# Nanobody changes against a FeoA-like protein

The target is a ferrous iron transporter FeoA-like domain-containing protein from unclassified Lachnospiraceae.

Target sequence: MEEMGKKTVSLDRLKPGEKGWIKELLLEERTGRKLEDMGFQRGRPVECAYQSPWGDPAAYYVMGALVAIRRGEAGRIQVEIESGMENGVK

Starting nanobody, numbered sequentially along its chain: QVQLQESGGGLVQAGGSLRLSCAASGSTISSLLMGWYRQAPGKQRELVAVIGDSGAQYADSVKGRFTISRDNAKNTVYLQMDSLRPEDTAVYYCNAVSIRYLGRGYWGQGTQVTVSS

Co-folded model of the target and the binder:
């Protein structure tokens, strides 16, 4: 059985206020290294802080700063979230 | 090339209000995601509020007390801080992030807010 109570989604699926943990970057090397330098590393918490009206780009809070990311790149970043943690406890 | 200048900080008693301003130059704020951060002594800098075309988001600790707004004609972003508490004491920084390019963006030099009990 895979992990119960947790699932993997792409970062672009987080809505403002939703949180997760960075699992993997599936990006070409140059872009991936830039994101890692900004704190997008396995195990780090990430929160969606803002989405534009058209859903692209969005901004994410990681390691104390906002980073604006286009949907194409955000769609290639895997994050773990807990089932029902889509702010379900609120 | 974006330059940010904060103003409006000061000393205020608990329960009081302040309005911070962040004047931007070098780019129009309509092309930026604008935000306010704060850093208290001995703590990490934290996001307070952010505003873009789809509206505003706030840290839980300030919801209902702080309001971020912008005036595109003056190229300025504001943080209205009401019901201030001693724990709001910090240096407040304005931040601007390009919504077109990957990066952390631009920072102002900060303005001190001190809330006395």
């Amino acid at each position: 059985m895979e992990e119960m109570g947790k699932k993997t989604v792409s970062l672009d699926r987080l809505k403002p206020g939703e949180k997760g943990w960075i699992k993997e970057l599936l990006l070409e090397e140059r872009t991936g290294r830039k994101l890692e330098d900004m704190g997008f590393q396995r195990g780090r918490p990430v929160e969606c802080a803002y989405q534009s009206p058209w859903g692209d780009p969005a901004a994410y809070y990681v390691m104390g700063a906002l980073v604006a990311i286009r949907r194409g790149e955000a769609g290639r970043i895997q994050v773990e979230i807990e089932s029902g943690m889509e702010n379900g406890v609120k | 090339q974006v330059q940010l200048q904060e103003s409006g900080g000061g000393l205020v008693q608990a329960g009081g209000s302040l309005r911070l301003s962040c004047a931007a130059s070098g780019s129009t704020i309509s092309s930026l995601l604008m935000g306010w951060y704060r850093q208290a002594p001995g703590k990490q800098r934290e996001l307070v509020a952010v505003i873009g075309d789809s509206g505003a988001q706030y840290a839980d600790s300030v919801k209902g007390r702080f309001t971020i707004s912008r005036d595109n004609a003056k190229n300025t972003v504001y943080l209205q801080m009401d019901s201030l508490r001693p724990e709001d004491t910090a240096v407040y920084y304005c931040n601007a992030v390009s919504i077109r390019y990957l990066g952390r963006g631009y920072w102002g030099q900060g303005t001190q807010v001190t809330v006395s009990s």

All structures and effects on binding here are a model's predictions, not measurements.

## Leu33 to Tyr, Gln57 to Leu, Ser98 to Gly, Gly103 to Asp

How do these changes across the binder's three CDR loops compare with the starting sequence?

Result: Predicted binding is reduced. Binder Leu33 packs against target Tyr50 in the parent sequence, while the other three positions only graze the target. The candidate has no reliable pose, and no single change can be blamed.

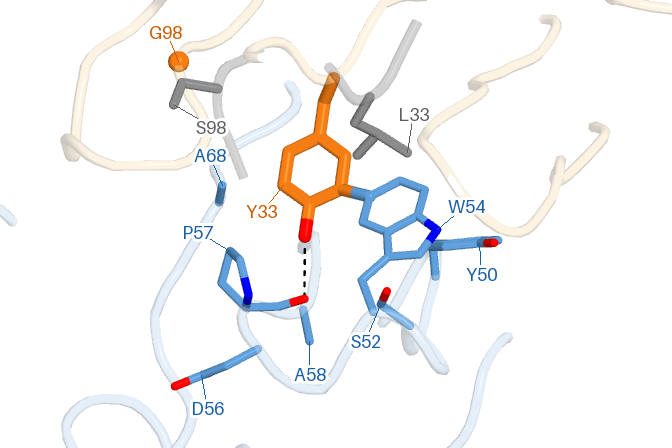
Leu33 to Tyr and Ser98 to Gly near target Tyr50, Pro57 and Ala68, with old side chains gray, new ones orange and target residues blue. Only one of the repeated predictions is pictured each time, with dashes for its possible hydrogen bonds; the text goes by what most predictions agree on, which may be fewer bonds.

## Ser54 to Gly, Gly55 to Asn

What follows from changing these CDR2 neighbors?

Result: The pair is expected to enhance affinity and is carried forward. Binder position 54 gives up its hydrogen bonds to target Tyr50 and Gln51. Asn55 takes over, packing against target Tyr50 and Pro53 and hydrogen bonding to the Gln51 backbone, plausibly from a better position. The backbone of binder Arg45 also gains a hydrogen bond to target Tyr61.

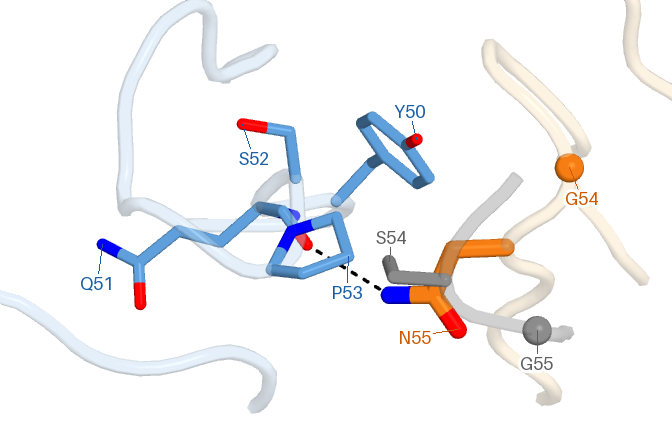
Ser54 to Gly and Gly55 to Asn beside target Tyr50, Gln51 and Pro53.

## Leu32 to Tyr, Tyr101 to Ile

What does this pairing of CDR1 and CDR3 changes do?

Result: Predicted binding is improved, and both changes stay. Neither position steadily touches the target, before or after. However, binder Leu102 gains packing against target Lys34, and binder Arg104 a hydrogen bond to the target Asp37 backbone, suggesting an indirect effect on how CDR3 sits.

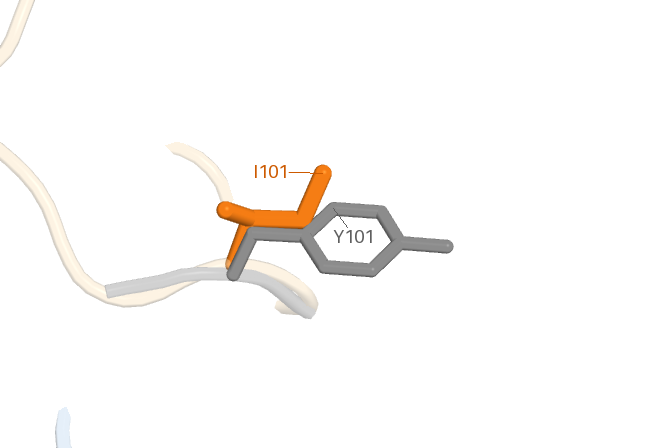
Tyr101 to Ile, with no target residue close enough to draw.

## Val50 to Glu

How does an acidic side chain fare here in CDR2?

Result: The predicted loss is large. Binder Val50 packs against target Tyr50 and Leu66, whereas the Glu candidate finds no dependable pose. Burying a charge against these hydrophobic side chains probably costs too much lost hydration.

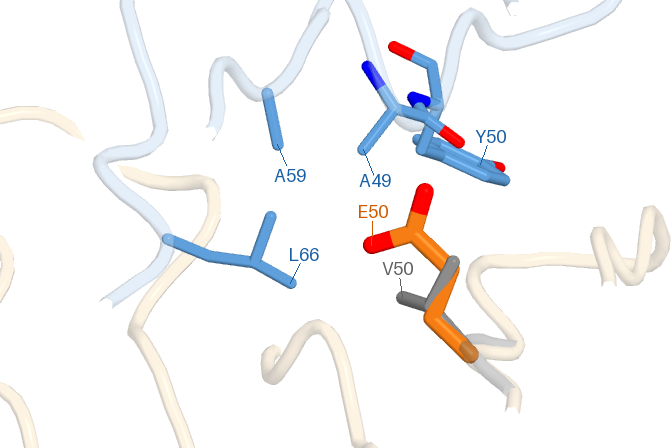
Val50 to Glu, laid onto the parent's pose, near target Tyr50 and Leu66.

## Ser98 to His

What happens with an imidazole ring at this CDR3 position?

Result: There is a predicted gain, and His98 joins the parent sequence. Both Ser and His merely brush target Ala68, so the contacts do not explain it.

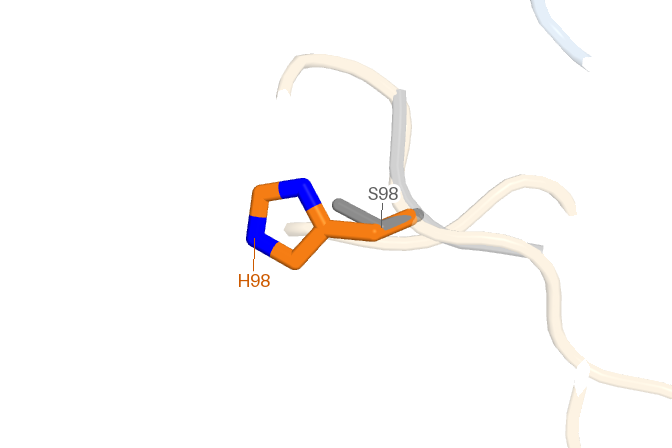
Ser98 to His, with no target residue within drawing range.

## Leu33 to Phe

What is the effect of an aromatic side chain here in CDR1?

Result: Phe is expected to reduce affinity sharply. It keeps Leu's contact with target Tyr50 and also reaches Pro57, Ala58, Ala59 and Ala68. Binder Asp53 gains hydrogen bonds to target Tyr50, but binder Asn55 loses its bonds to target Tyr50 and Gln51 and its packing against Pro53. The ring seems to add contacts at the cost of displacing CDR2.

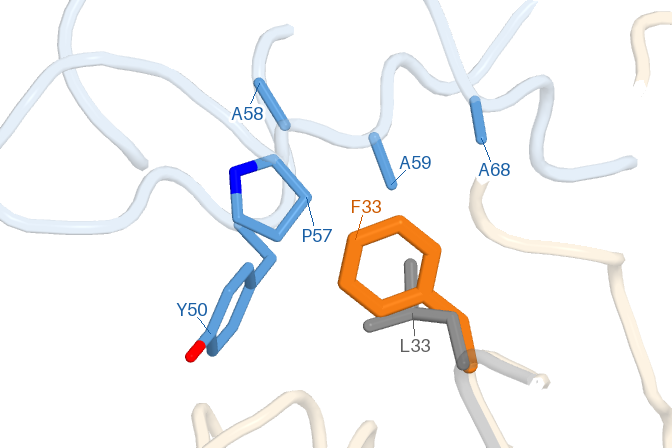
Leu33 to Phe among target Tyr50, Pro57, Ala59 and Ala68.

## Val50 to Asp, Gly52 to Thr, Val97 to Leu, Gly103 to Lys

How does this candidate, altered in CDR2 and CDR3, compare?

Result: Predicted binding is greatly reduced, with no trustworthy pose. In the parent sequence, binder Val97 rests against target Ala68, and the two glycines lightly touch target Tyr50 and Met38. Asp50 repeats Glu's charge at a hydrophobic contact, making it a likely but unproven contributor.

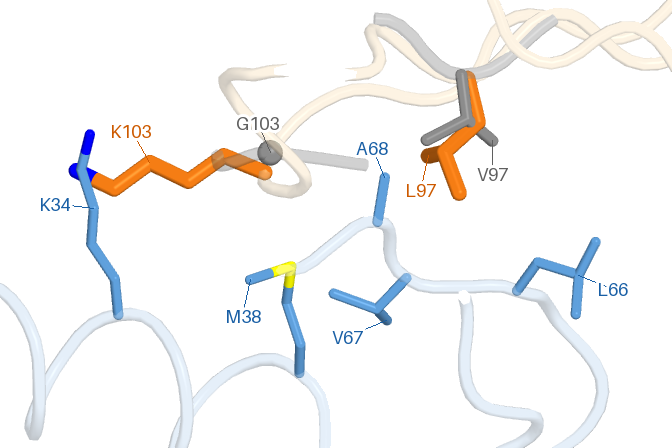
Val97 to Leu and Gly103 to Lys, laid onto the parent's pose, near target Met38, Leu66 and Ala68.

## Leu33 to Thr, Gly54 to Trp, Asn55 to Ala, Gly103 to Ser

What comes of these changes, spread over all three loops?

Result: A large loss is predicted, and the pose is uncertain. Ala cannot make binder Asn55's side-chain hydrogen bonds, Thr33 offers target Tyr50 less hydrophobic surface than Leu, and Trp54 adds bulk near target Pro53. Any of these, or Ser103, could contribute.

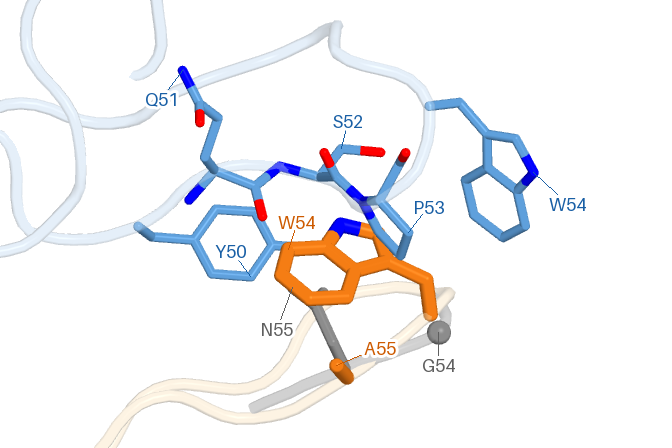
Asn55 to Ala and Gly54 to Trp, laid onto the parent's pose, beside target Tyr50, Gln51 and Pro53.

## Gln57 to Leu, Arg100 to Glu

What happens when a hydrophobic CDR2 change accompanies a CDR3 charge reversal?

Result: The combination is expected to reduce affinity substantially. Binder Leu57 packs against target Pro16 and Tyr50 as Gln does. Binder Glu100 forms a salt bridge with target Arg70, which Arg100 only grazes, and binder Tyr37 gains packing against target Leu66. These favorable-looking contacts leave the loss unexplained.

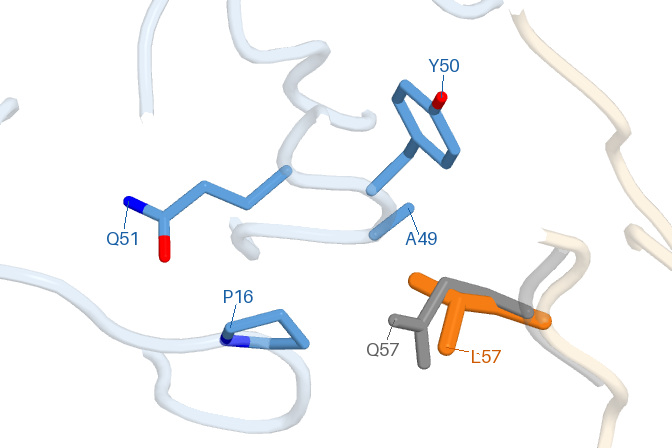
Gln57 to Leu beside target Pro16, Ala49 and Tyr50.

## Gln57 to Asn

How does a shorter amide fare at this CDR2 position?

Result: Predicted binding is essentially unchanged, and the parent sequence keeps Gln. Binder Asn57 trades packing against target Pro16 and Tyr50 for a hydrogen bond to the Ala49 backbone, apparently an even exchange.

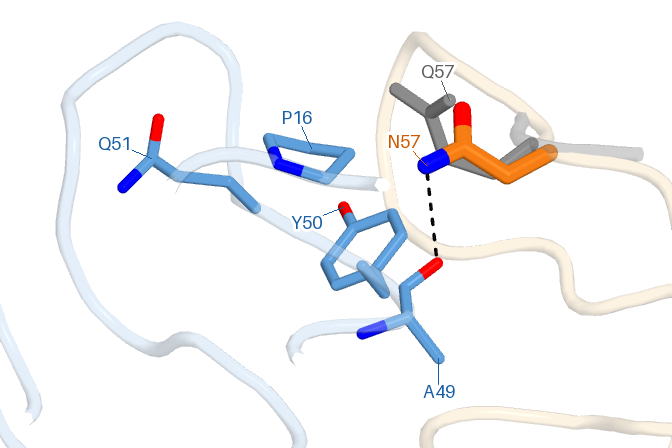
Gln57 to Asn near target Pro16, Ala49 and Tyr50.

## Leu33 to Tyr, Arg104 to Lys

What do a CDR1 phenol ring and a different CDR3 cation do together?

Result: They bring a large predicted loss, without a reliable pose. Binder Tyr33 may fit poorly beside target Tyr50, as Phe seems to. Lys may also fail to reproduce binder Arg104's hydrogen bond to the target Asp37 backbone, and the two effects cannot be separated.

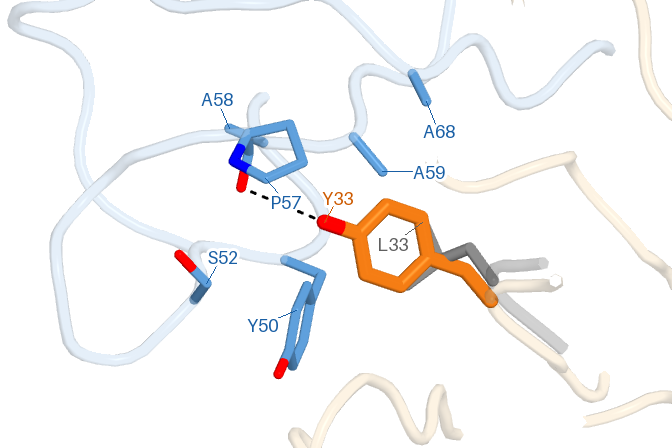
Leu33 to Tyr near target Tyr50, Pro57 and Ala68.

## Asn55 to His

What follows when a ring replaces this CDR2 amide?

Result: His is expected to reduce affinity. It still packs against target Tyr50 and Pro53 but lacks Asn's hydrogen bonds to Tyr50 and the Gln51 backbone. Those bonds therefore appear to matter beyond simply filling the space.

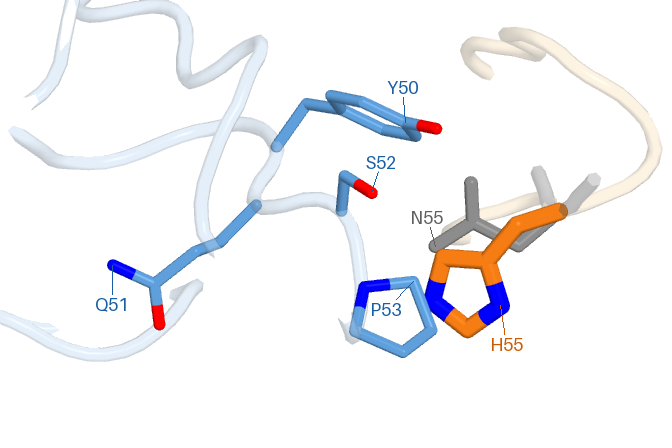
Asn55 to His beside target Tyr50, Gln51 and Pro53.

## Gln57 to Asn, Leu102 to Thr

How does Asn57 fare alongside a small polar residue in CDR3?

Result: Predicted binding is much reduced. Asn57 alone is neutral, which points to Thr102. Binder Leu102 packs against target Lys34, Leu35 and Met38, whereas Thr touches Ile69 and hydrogen bonds to Lys34 and Glu73. Binder Leu47 and Val50 also lose target Leu66, and binder Asn55 loses its bond to target Tyr50. New polar contacts apparently cannot replace the hydrophobic anchor.

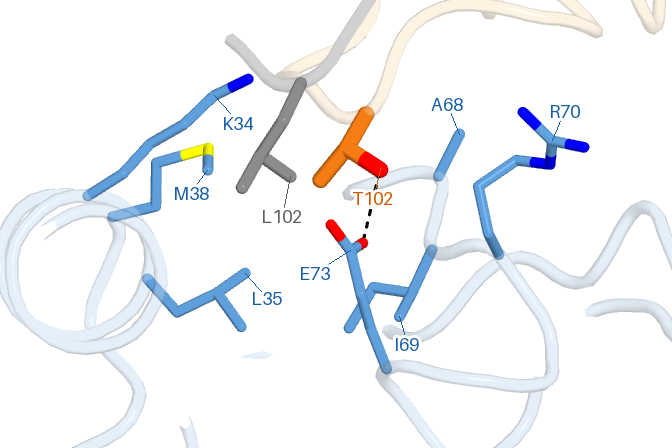
Leu102 to Thr among target Lys34, Leu35, Met38, Ile69 and Glu73.

## Gly52 to Ser, Asp53 to Tyr, Asn55 to Arg, Leu102 to Ile

What does a remodelled CDR2 do together with a leucine isomer in CDR3?

Result: The predicted loss is severe, and no convincing pose emerges. The changes remove binder Asn55's amide, replace Asp53 where it lies against target Trp54, and reshape the side chain facing target Leu35 and Met38. Their individual effects are unknown.

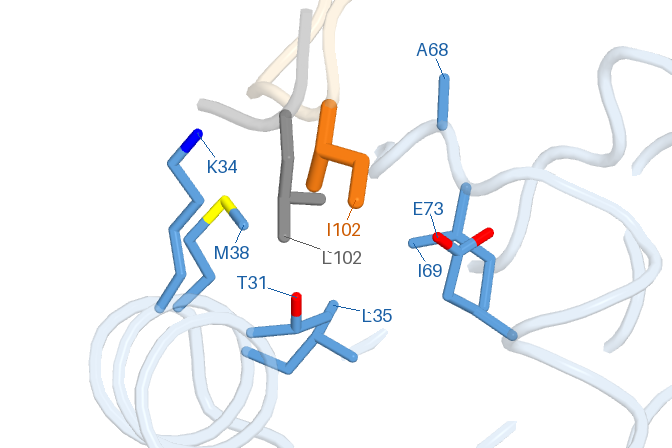
Leu102 to Ile near target Lys34, Leu35 and Met38.

## Ser31 to Asp, Gly54 to Ile, Arg104 to Leu, Gly105 to Ser

How does this set of changes across the three loops compare?

Result: Predicted binding is improved, and all four are kept. Binder Ile54 packs against target Pro53, which Gly only brushes, and framework Leu47 gains contact with target Tyr61. Binder Asp31, Leu104 and Ser105 make no steady contact, so Arg104's bond to target Asp37 appears dispensable. The added hydrophobic packing may explain the gain, though no change is isolated.

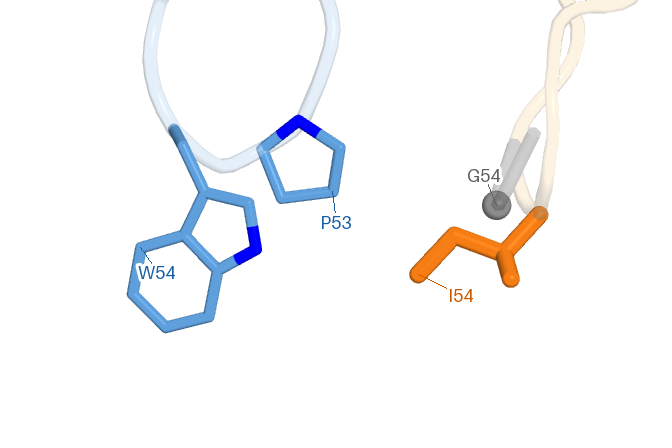
Gly54 to Ile beside target Pro53 and Trp54.

## Val50 to Phe

What is the effect of a larger hydrophobic residue here in CDR2?

Result: Phe is expected to reduce affinity greatly. It retains Val's contacts with target Tyr50 and Leu66 and adds Ala49. However, binder Leu33 loses its packing and Asn55 its hydrogen bond with target Tyr50, while binder Leu47 loses target Tyr61. Together with the acidic candidates, this suggests a site that needs a small, nonpolar side chain.

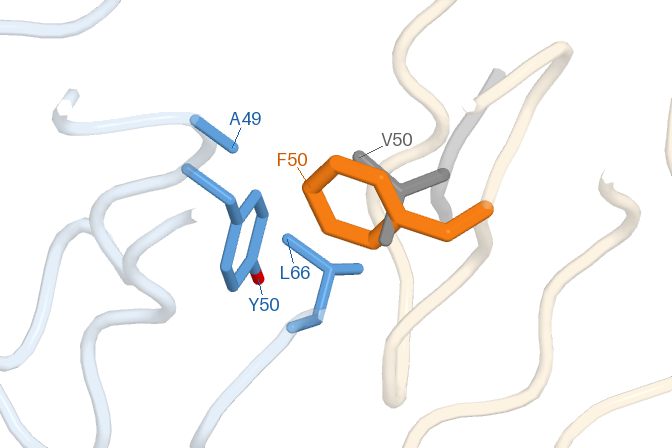
Val50 to Phe against target Ala49, Tyr50 and Leu66.

## The final design

The best design carries Ser31 to Asp, Leu32 to Tyr, Ser54 to Ile, Gly55 to Asn, Ser98 to His, Tyr101 to Ile, Arg104 to Leu and Gly105 to Ser. Its interface is confidently modelled, and its predicted binding is far better than that of the start.

Final sequence: QVQLQESGGGLVQAGGSLRLSCAASGSTISDYLMGWYRQAPGKQRELVAVIGDINAQYADSVKGRFTISRDNAKNTVYLQMDSLRPEDTAVYYCNAVHIRILGLSYWGQGTQVTVSS

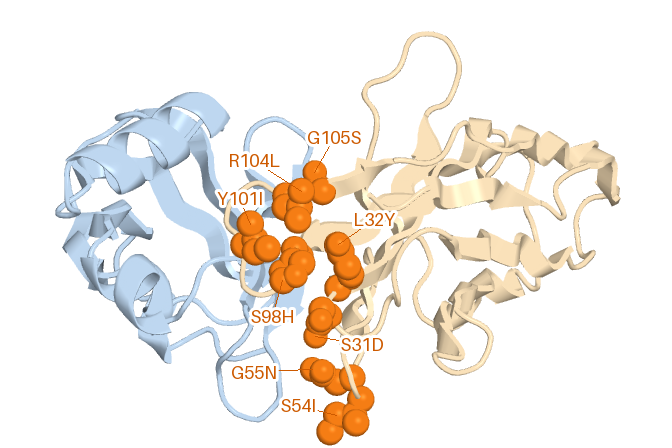
The final complex, with the target pale blue, the binder pale orange and side chains that differ from the start as orange spheres.

## What this target wants from a binder

The predictions favor a close fit around target Tyr50 and Leu66, with Leu at binder position 33 and Val at 50. They favor Asn55 for hydrogen bonds to target Tyr50 and Gln51, and Leu102 as a hydrophobic anchor against target Lys34, Leu35 and Met38. Binder Ile54 suits target Pro53, and position 57 accepts Gln or Asn.

Binder framework residues Tyr37, Arg45 and Leu47 cover target Tyr61, Ala65 and Leu66, while binder Val97 and Ile99 meet target Ala68 and Pro57. Of these, only Val97 is varied, and never alone.

The predictions disfavor aromatic rings at binder positions 33 and 50, an acid at 50, loss of the amide at 55 and a small polar residue at 102. Extra contacts, even a salt bridge, do not guarantee a predicted gain, especially when they displace existing ones.